# Mutating a minibinder against the exodeoxyribonuclease 7 small subunit

The target was the exodeoxyribonuclease 7 small subunit from Candidatus Curtissbacteria.

Target sequence: MAKDFNFTKALSRLEEIVQKLEKQDLDLEESVNLLAEGLTLHKKCQDQLKHAQSKIDKLLSVKGGELK

Starting binder: MSKEKMKEFEKKQDELQEQAISLFRRYKRIRKRGGDEEEAKEEIKKLNREAARVLAESTSVGASKVEYLAIAEEIAKEKEEEKE

Backbone model:
């Protein structure tokens, strides 16, 4: 029911893409599509990590102190 | 948690993103050229190896970033509980 962007699944797909690009005899369109898919997955991962980082930063900033 | 480490991860990922964009330009150039199929195959194979390296390095940096953010989240939760 909840459609989560799953980091584990995305990382596994990225590894698949890496192996295909390195090992298989791909034509131009296949190669471009795999790289584009890989970058899209990477971008989505980075966007979610940036969102999580912002939430954590706000929690730490509201406390008004810093950990040493 | 060290914010300097997060900046290092982000800088590396920016560099890898620029490399990936450059790879797209190289692929597009091959497509527009429409030249000798044998030369194009060898160039595509070379670009594919570079693309694999870029994606693999990006994935490794992303995994490390996830680990650091998970630790930072635990710290924020612990401080919230202690302060009440």
């Amino acid at each position: 029911m909840a459609k989560d962007f799953n980091f584990t699944k995305a990382l596994s797909r990225l590894e698949e893409i890496v192996q295909k690009l390195e090992k298989q005899d791909l034509d131009l369109e296949e190669s471009v599509n795999l790289l584009a898919e890989g970058l899209t997955l990477h971008k989505k991962c980075q966007d979610q990590l940036k969102h999580a980082q912002s939430k954590i930063d706000k929690l730490l900033s509201v406390k008004g102190g810093e950990l040493k | 948690m060290s914010k300097e480490k997060m900046k290092e991860f982000e800088k590396k990922q920016d560099e890898l993103q620029e490399q990936a964009i450059s790879l797209f330009r190289r692929y597009k150039r091959i497509r527009k050229r429409g030249g000798d199929e044998e030369e194009a195959k060898e160039e595509i194979k070379k670009l594919n190896r570079e693309a694999a390296r870029v994606l693999a390095e990006s994935t490794s940096v992303g995994a490390s970033k996830v680990e650091y953010l998970a630790i930072a989240e635990e710290i924020a939760k612990e401080k919230e509980e202690e302060k009440e």

All structures and binding outcomes described here were computed, and none was measured.

## 1. Lys79Asp

Lys79, late in the binder's second helix, lay against target Leu60 and was changed to aspartate. The predicted effect was neutral, so the starting design remained the running best. Asp79 made no lasting contact, which suggested that this end of the interface contributed little.

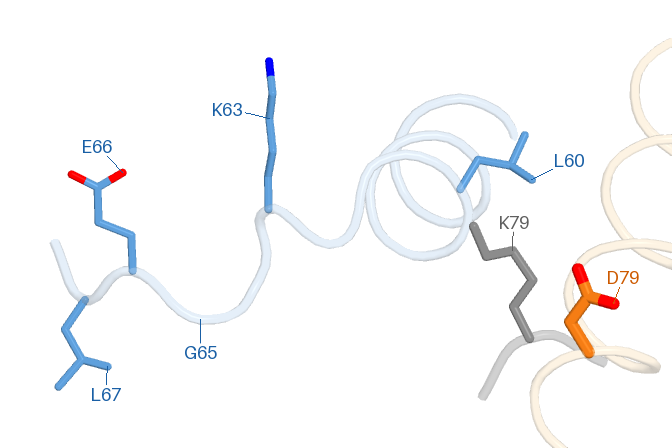
Lys79Asp near target Leu60 and Lys63, with the old side chain gray, the new one orange and target residues blue. These views use one predicted model apiece and draw its polar contacts as dashes; the description keeps to bonds found in a majority of the models.

## 2. Gln13Leu

Leucine replaced Gln13, which reached from the binder's first helix to pack against and hydrogen-bond with target His42 and Gln46. The prediction hardly moved, and the mutation was dropped. Leu13 kept the packing without the hydrogen bonds, so covering this patch probably mattered more than bonding to it.

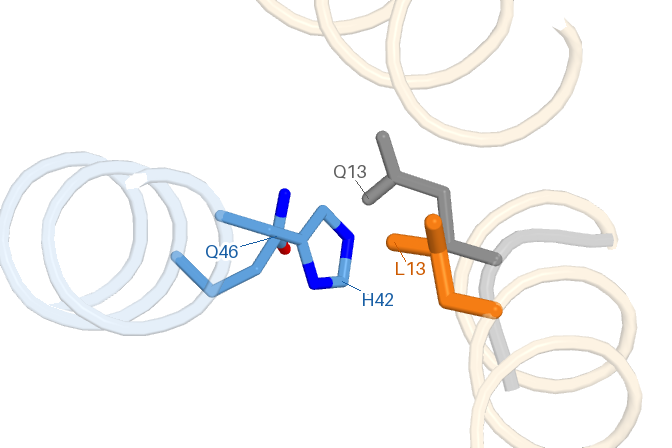
Gln13Leu beside target His42 and Gln46.

## 3. Arg31Ile and Lys83Trp

Binder Arg31, in the first helix, touched target Leu28 and formed a salt bridge with target Glu29, while Lys83 near the binder's C terminus had no steady partner. Mutating both had a negative predicted effect, and neither change was kept. Ile31 still touched Leu28, and Trp83 reached target Lys63. The lost salt bridge was a plausible cause, though neither mutation was tested alone.

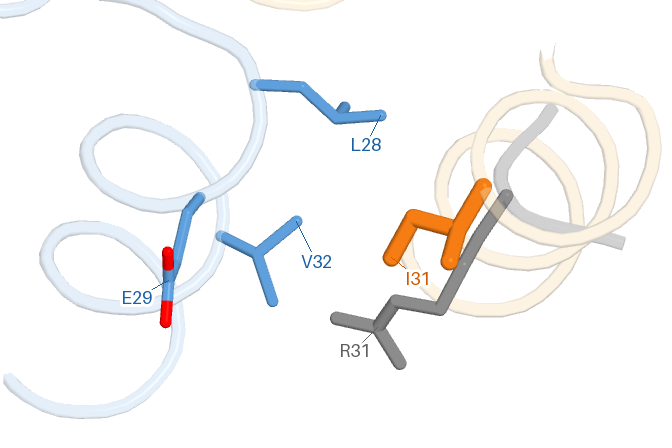
Arg31Ile with target Leu28, Glu29 and Val32.

## 4. Met1Ser and Glu10Asn

This mutant changed Met1 at the binder's N terminus and Glu10 in its first helix, neither of which held on to the target. The predicted effect was positive, making it the running best. The new residues also lacked steady contacts. Elsewhere, binder Leu55 gained target Leu39 and binder Glu80 gained target Lys63, while binder Ala76 lost target Leu59. These shifts did not clearly explain the gain.

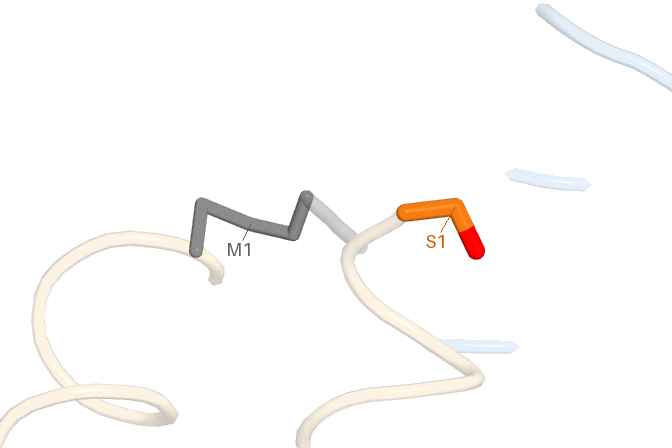
Met1Ser with the old binder laid onto the new pose and no target residue near enough to draw.

## 5. Ala51Met and Lys83Glu

In the binder's second helix, Ala51 sat against target Leu35 and Lys83 grazed target Lys63. With methionine and glutamate in their places, the predicted effect was strongly negative, and the mutant was discarded. Met51 touched target Leu21 and Leu35, and Glu83 leaned on Lys63. However, binder Leu55 lost target Leu35 and Leu39, and binder Ser58 lost target His42. The longer side chain at 51 may have wedged the helices apart.

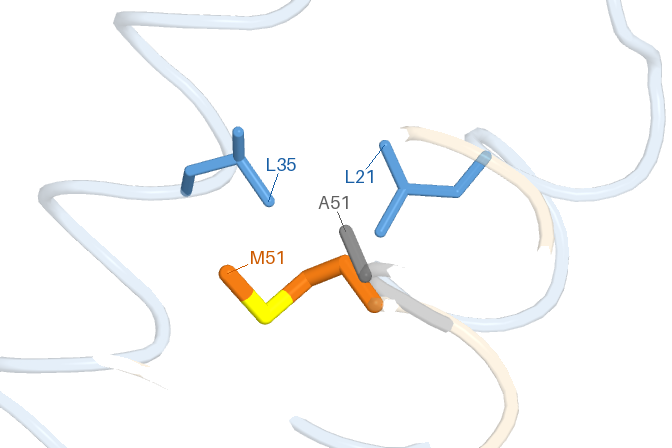
Ala51Met beside target Leu21 and Leu35.

## 6. Ile44Val and Ala51Tyr

Binder Ile44, resting on target Leu28, was shortened to valine, and Ala51, on target Leu35, became tyrosine. A large negative predicted effect ruled the pair out. Val44 kept its contact, while Tyr51 touched target Leu21 and Leu35 and hydrogen-bonded to the latter's backbone. Binder Ala20, Phe24 and Leu55 lost target Leu39, Ala36 and Leu35, respectively, again suggesting crowding at 51.

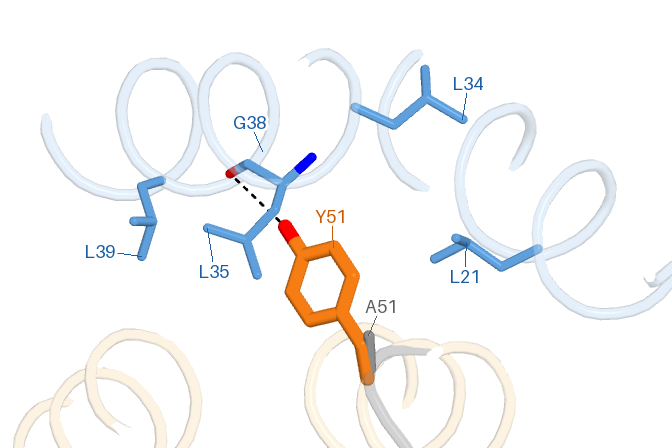
Ala51Tyr among target Leu21, Leu35, Gly38 and Leu39.

## 7. Ser58Met

Ser58, midway along the binder's second helix and touching target His42, became methionine. This single mutation had a positive predicted effect and joined the running best. Met58 kept His42 and extended to target Leu39, which binder Leu55 released. Among other shifts, binder Lys65 gained a hydrogen bond to target Gln46. A flexible nonpolar chain probably covered hydrophobic surface that serine was too short to reach.

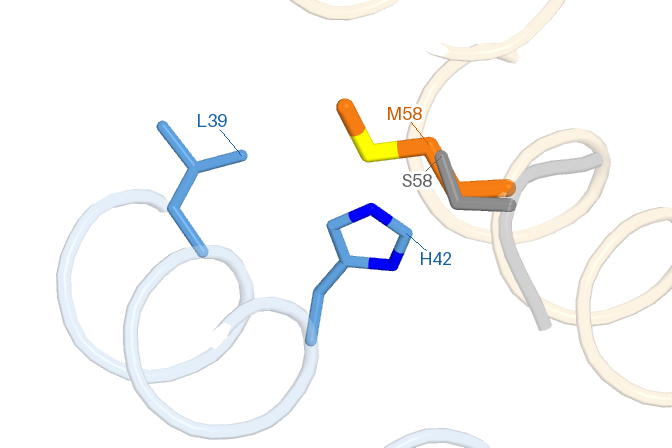
Ser58Met with target Leu39 and His42.

## 8. Leu55Ile and Met58Tyr

Isoleucine replaced binder Leu55, which lay over target Leu35 and Gly38, and tyrosine replaced Met58, which contacted target Leu39 and His42. Together their predicted effect was negative, so the running best stood. Ile55 met target Leu14, Val18 and Leu35, while Tyr58 kept methionine's partners. Binder Gln13 lost its hydrogen bond to His42, but that bond had already seemed dispensable. One or both of the stiffer side chains may have fitted less well.

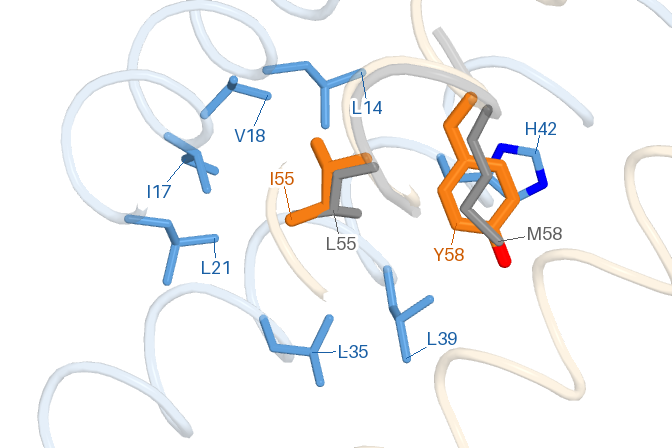
Leu55Ile and Met58Tyr with target Leu14, Val18, Leu35, Leu39 and His42.

## 9. Tyr27Trp and Ile44Ser

Tyr27, in the binder's first helix, spanned target Leu28, Ser31, Val32 and Leu35, and binder Ile44 also touched Leu28. Changing them to tryptophan and serine was negative in the prediction, and both mutations were left behind. Trp27 retained tyrosine's partners, but Ser44 scarcely reached Leu28, and binder Asn48 lost target Leu21. Reduced hydrophobic cover on Leu28 was a likely cost, although the larger ring could have contributed.

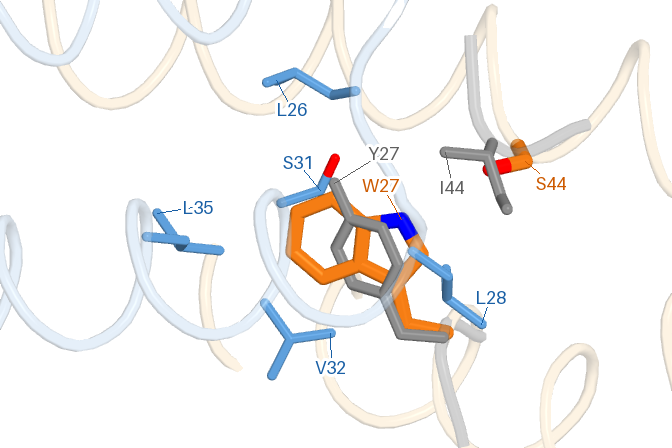
Tyr27Trp and Ile44Ser around target Leu28, Ser31, Val32 and Leu35.

## 10. Ile30Leu and Arg49Glu

These mutations lay at the margin, where binder Ile30 had no stable contact and Arg49 only brushed target Leu21. Their predicted effect was negligible, and the running best was unchanged. Leu30 grazed target Leu28 and Glu49 found no steady partner, so neither position seemed to bear much load.

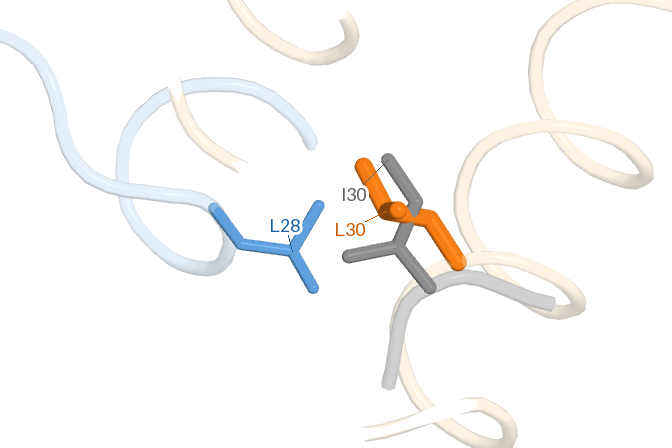
Ile30Leu near target Leu28.

## 11. Asn48Leu and Lys79Leu

Leucines replaced binder Asn48, which touched target Leu21 and hydrogen-bonded to target Ser31, and Lys79, which by then only skimmed target Leu60. The predicted effect was severely negative, and the mutant was rejected. It could not be placed reliably on the target, so no new contacts could be read. Since Lys79Asp had been tolerated, the likelier cause was losing Asn48, whose hydrogen bond may have helped align the helices.

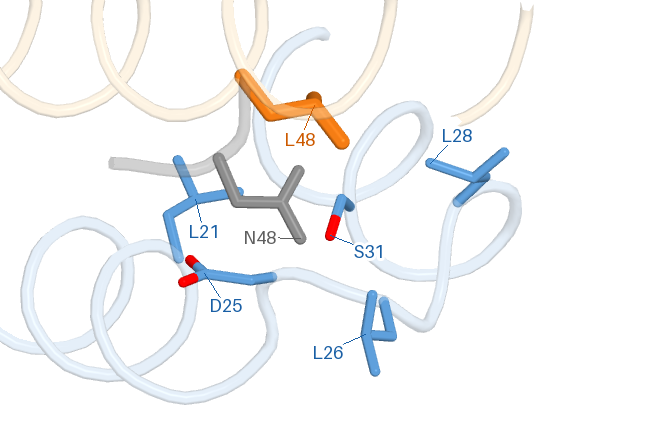
Asn48Leu with target Leu21, Leu28 and Ser31.

## 12. Leu69Gln

Binder Leu69, lying along target Leu49, Gln53 and Ile56, became glutamine. The predicted effect came out neutral, and the mutation was not retained. Gln69 had no persistent contact and the pose shifted, bringing binder Met6 onto target Ile56, Phe9 onto target Leu49 and Asn10 into a hydrogen bond with target Gln53. These gains by the first helix may have offset the losses, which included packing on target Leu39.

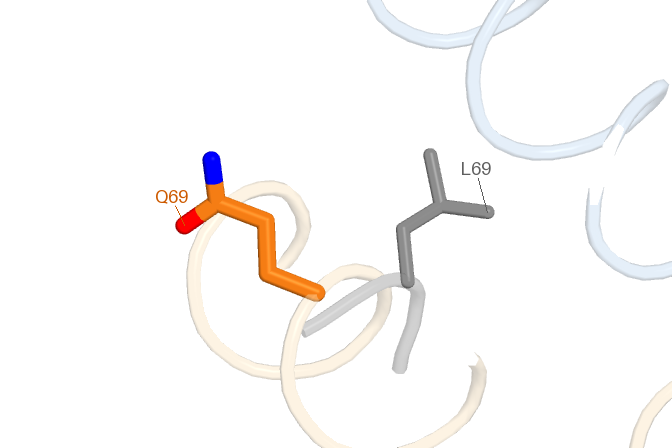
Leu69Gln with the old binder laid onto the new pose and no target residue within drawing range.

## 13. Gly62Leu and Glu82Leu

Two residues in the binder's second helix became leucine: Gly62, in faint contact with target Gln46 and Leu49, and Glu82, which had no regular partner. The mutant had a positive predicted effect and became the running best. Leu62 nestled against target Leu11, His42, Cys45 and Gln46, whereas Leu82 stayed unengaged. Filling the space left by glycine was the likely benefit, perhaps along with a steadier helix, though the mutations were not separated.

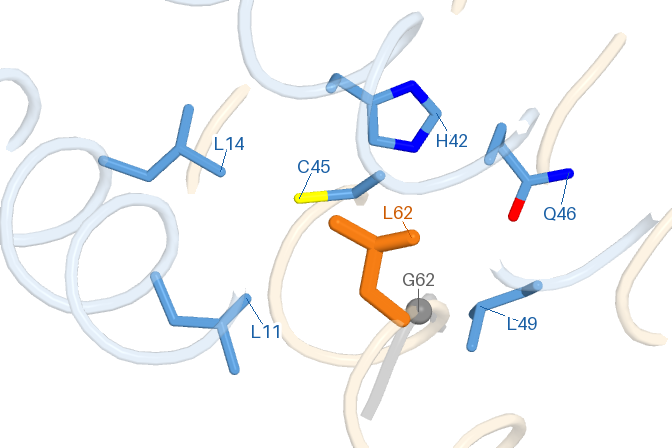
Gly62Leu among target Leu11, His42, Cys45 and Gln46.

## 14. Ala51Ile

Binder Ala51, still against target Leu35, was changed on its own to isoleucine. The predicted effect was negative, so alanine stayed. Ile51 added target Leu21, but binder Phe24 lost target Leu39 and binder Leu55 lost Leu35. As with methionine and tyrosine, extra bulk here appeared to disturb the surrounding fit.

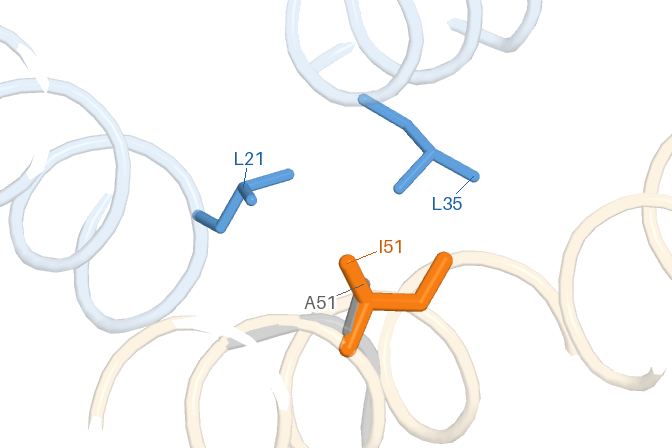
Ala51Ile beside target Leu21 and Leu35.

## 15. Leu55Val and Glu80Leu

Binder Leu55, on target Leu35 and Gly38, became valine, and Glu80, then without a steady partner, became leucine. The net predicted effect was neutral, and neither was carried forward. Val55 switched to target Val18, Leu80 met target Leu59, and binder Thr59 gained target Leu14. The new packing may have balanced what was lost.

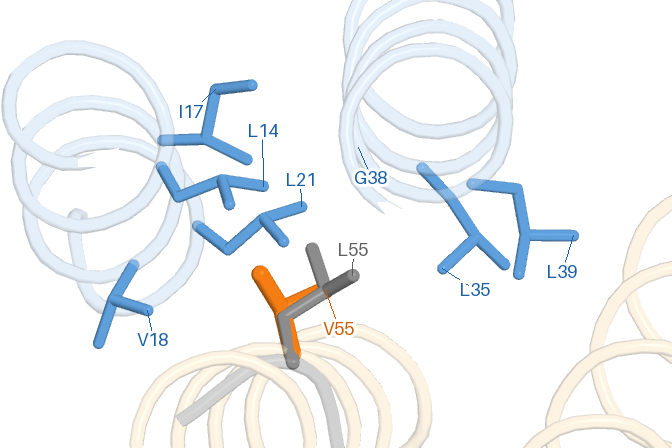
Leu55Val with target Leu14, Val18, Leu35 and Gly38.

## 16. Glu73Met and Lys79Phe

Methionine replaced binder Glu73, which touched target Ile56, and phenylalanine replaced Lys79, now hydrogen-bonded to the backbone of target Leu60. The prediction was essentially unchanged, and the running best held. Met73 kept Ile56, Phe79 made no lasting contact, and binder Leu62 exchanged target His42 for Leu49. Added hydrophobicity at this end seemed to offer little.

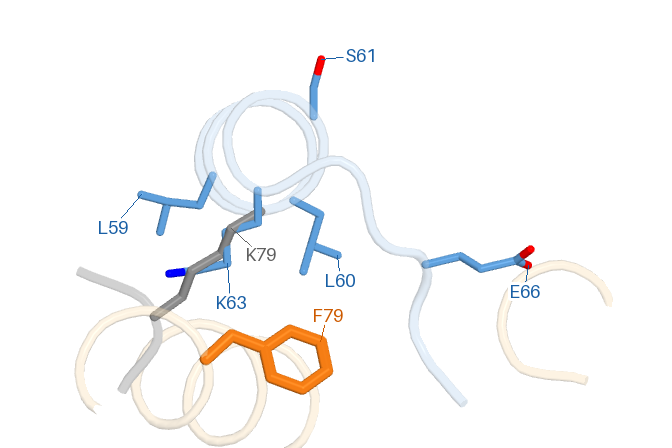
Lys79Phe near target Leu59, Leu60 and Lys63.

## The final design and what the predictions favored

The best design was mutant 13, which carried Met1Ser, Glu10Asn, Ser58Met, Gly62Leu and Glu82Leu. Relative to the start, their combined predicted effect was strongly positive, and the interface was modelled with confidence.

Final binder: SSKEKMKEFNKKQDELQEQAISLFRRYKRIRKRGGDEEEAKEEIKKLNREAARVLAEMTSVLASKVEYLAIAEEIAKEKEELKE

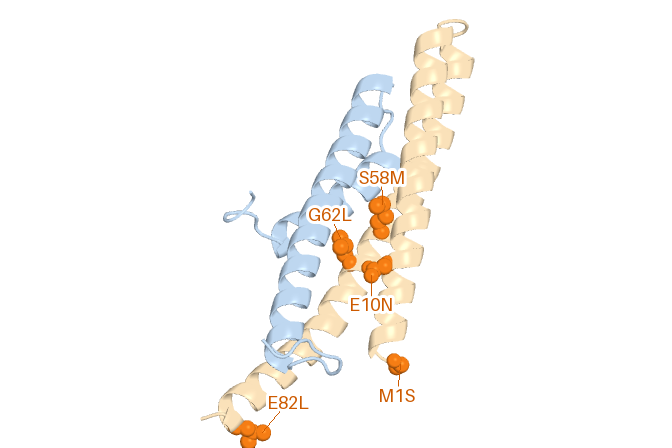
The final complex, with the target pale blue, the binder pale orange and side chains that differ from the start as orange spheres.

The predictions favored a long, mostly nonpolar face against the target's helices. Binder Ala20, Phe24, Tyr27 and Ile44 covered the strip from target Leu28 to Leu39, with Leu55 alongside, and binder Val66 and Leu69 continued onto target Leu49. Near target His42, the binder did best with a flexible methionine at 58 and, probably, a space-filling leucine at 62. Two polar links looked worth keeping, on the evidence of double mutants only: binder Asn48 to target Ser31, and binder Arg31 to target Glu29.

The clearest thing to avoid was bulk at binder position 51, where every design with a larger residue fared worse despite a new contact. Serine at 44, tryptophan at 27, isoleucine at 55 and tyrosine at 58 were also suspect, while positions 13, 69, 73 and 79 tolerated the changes tried without gain. Overall, predicted binding improved where nonpolar side chains filled apparently open space and the tight fit at Ala51 was left alone.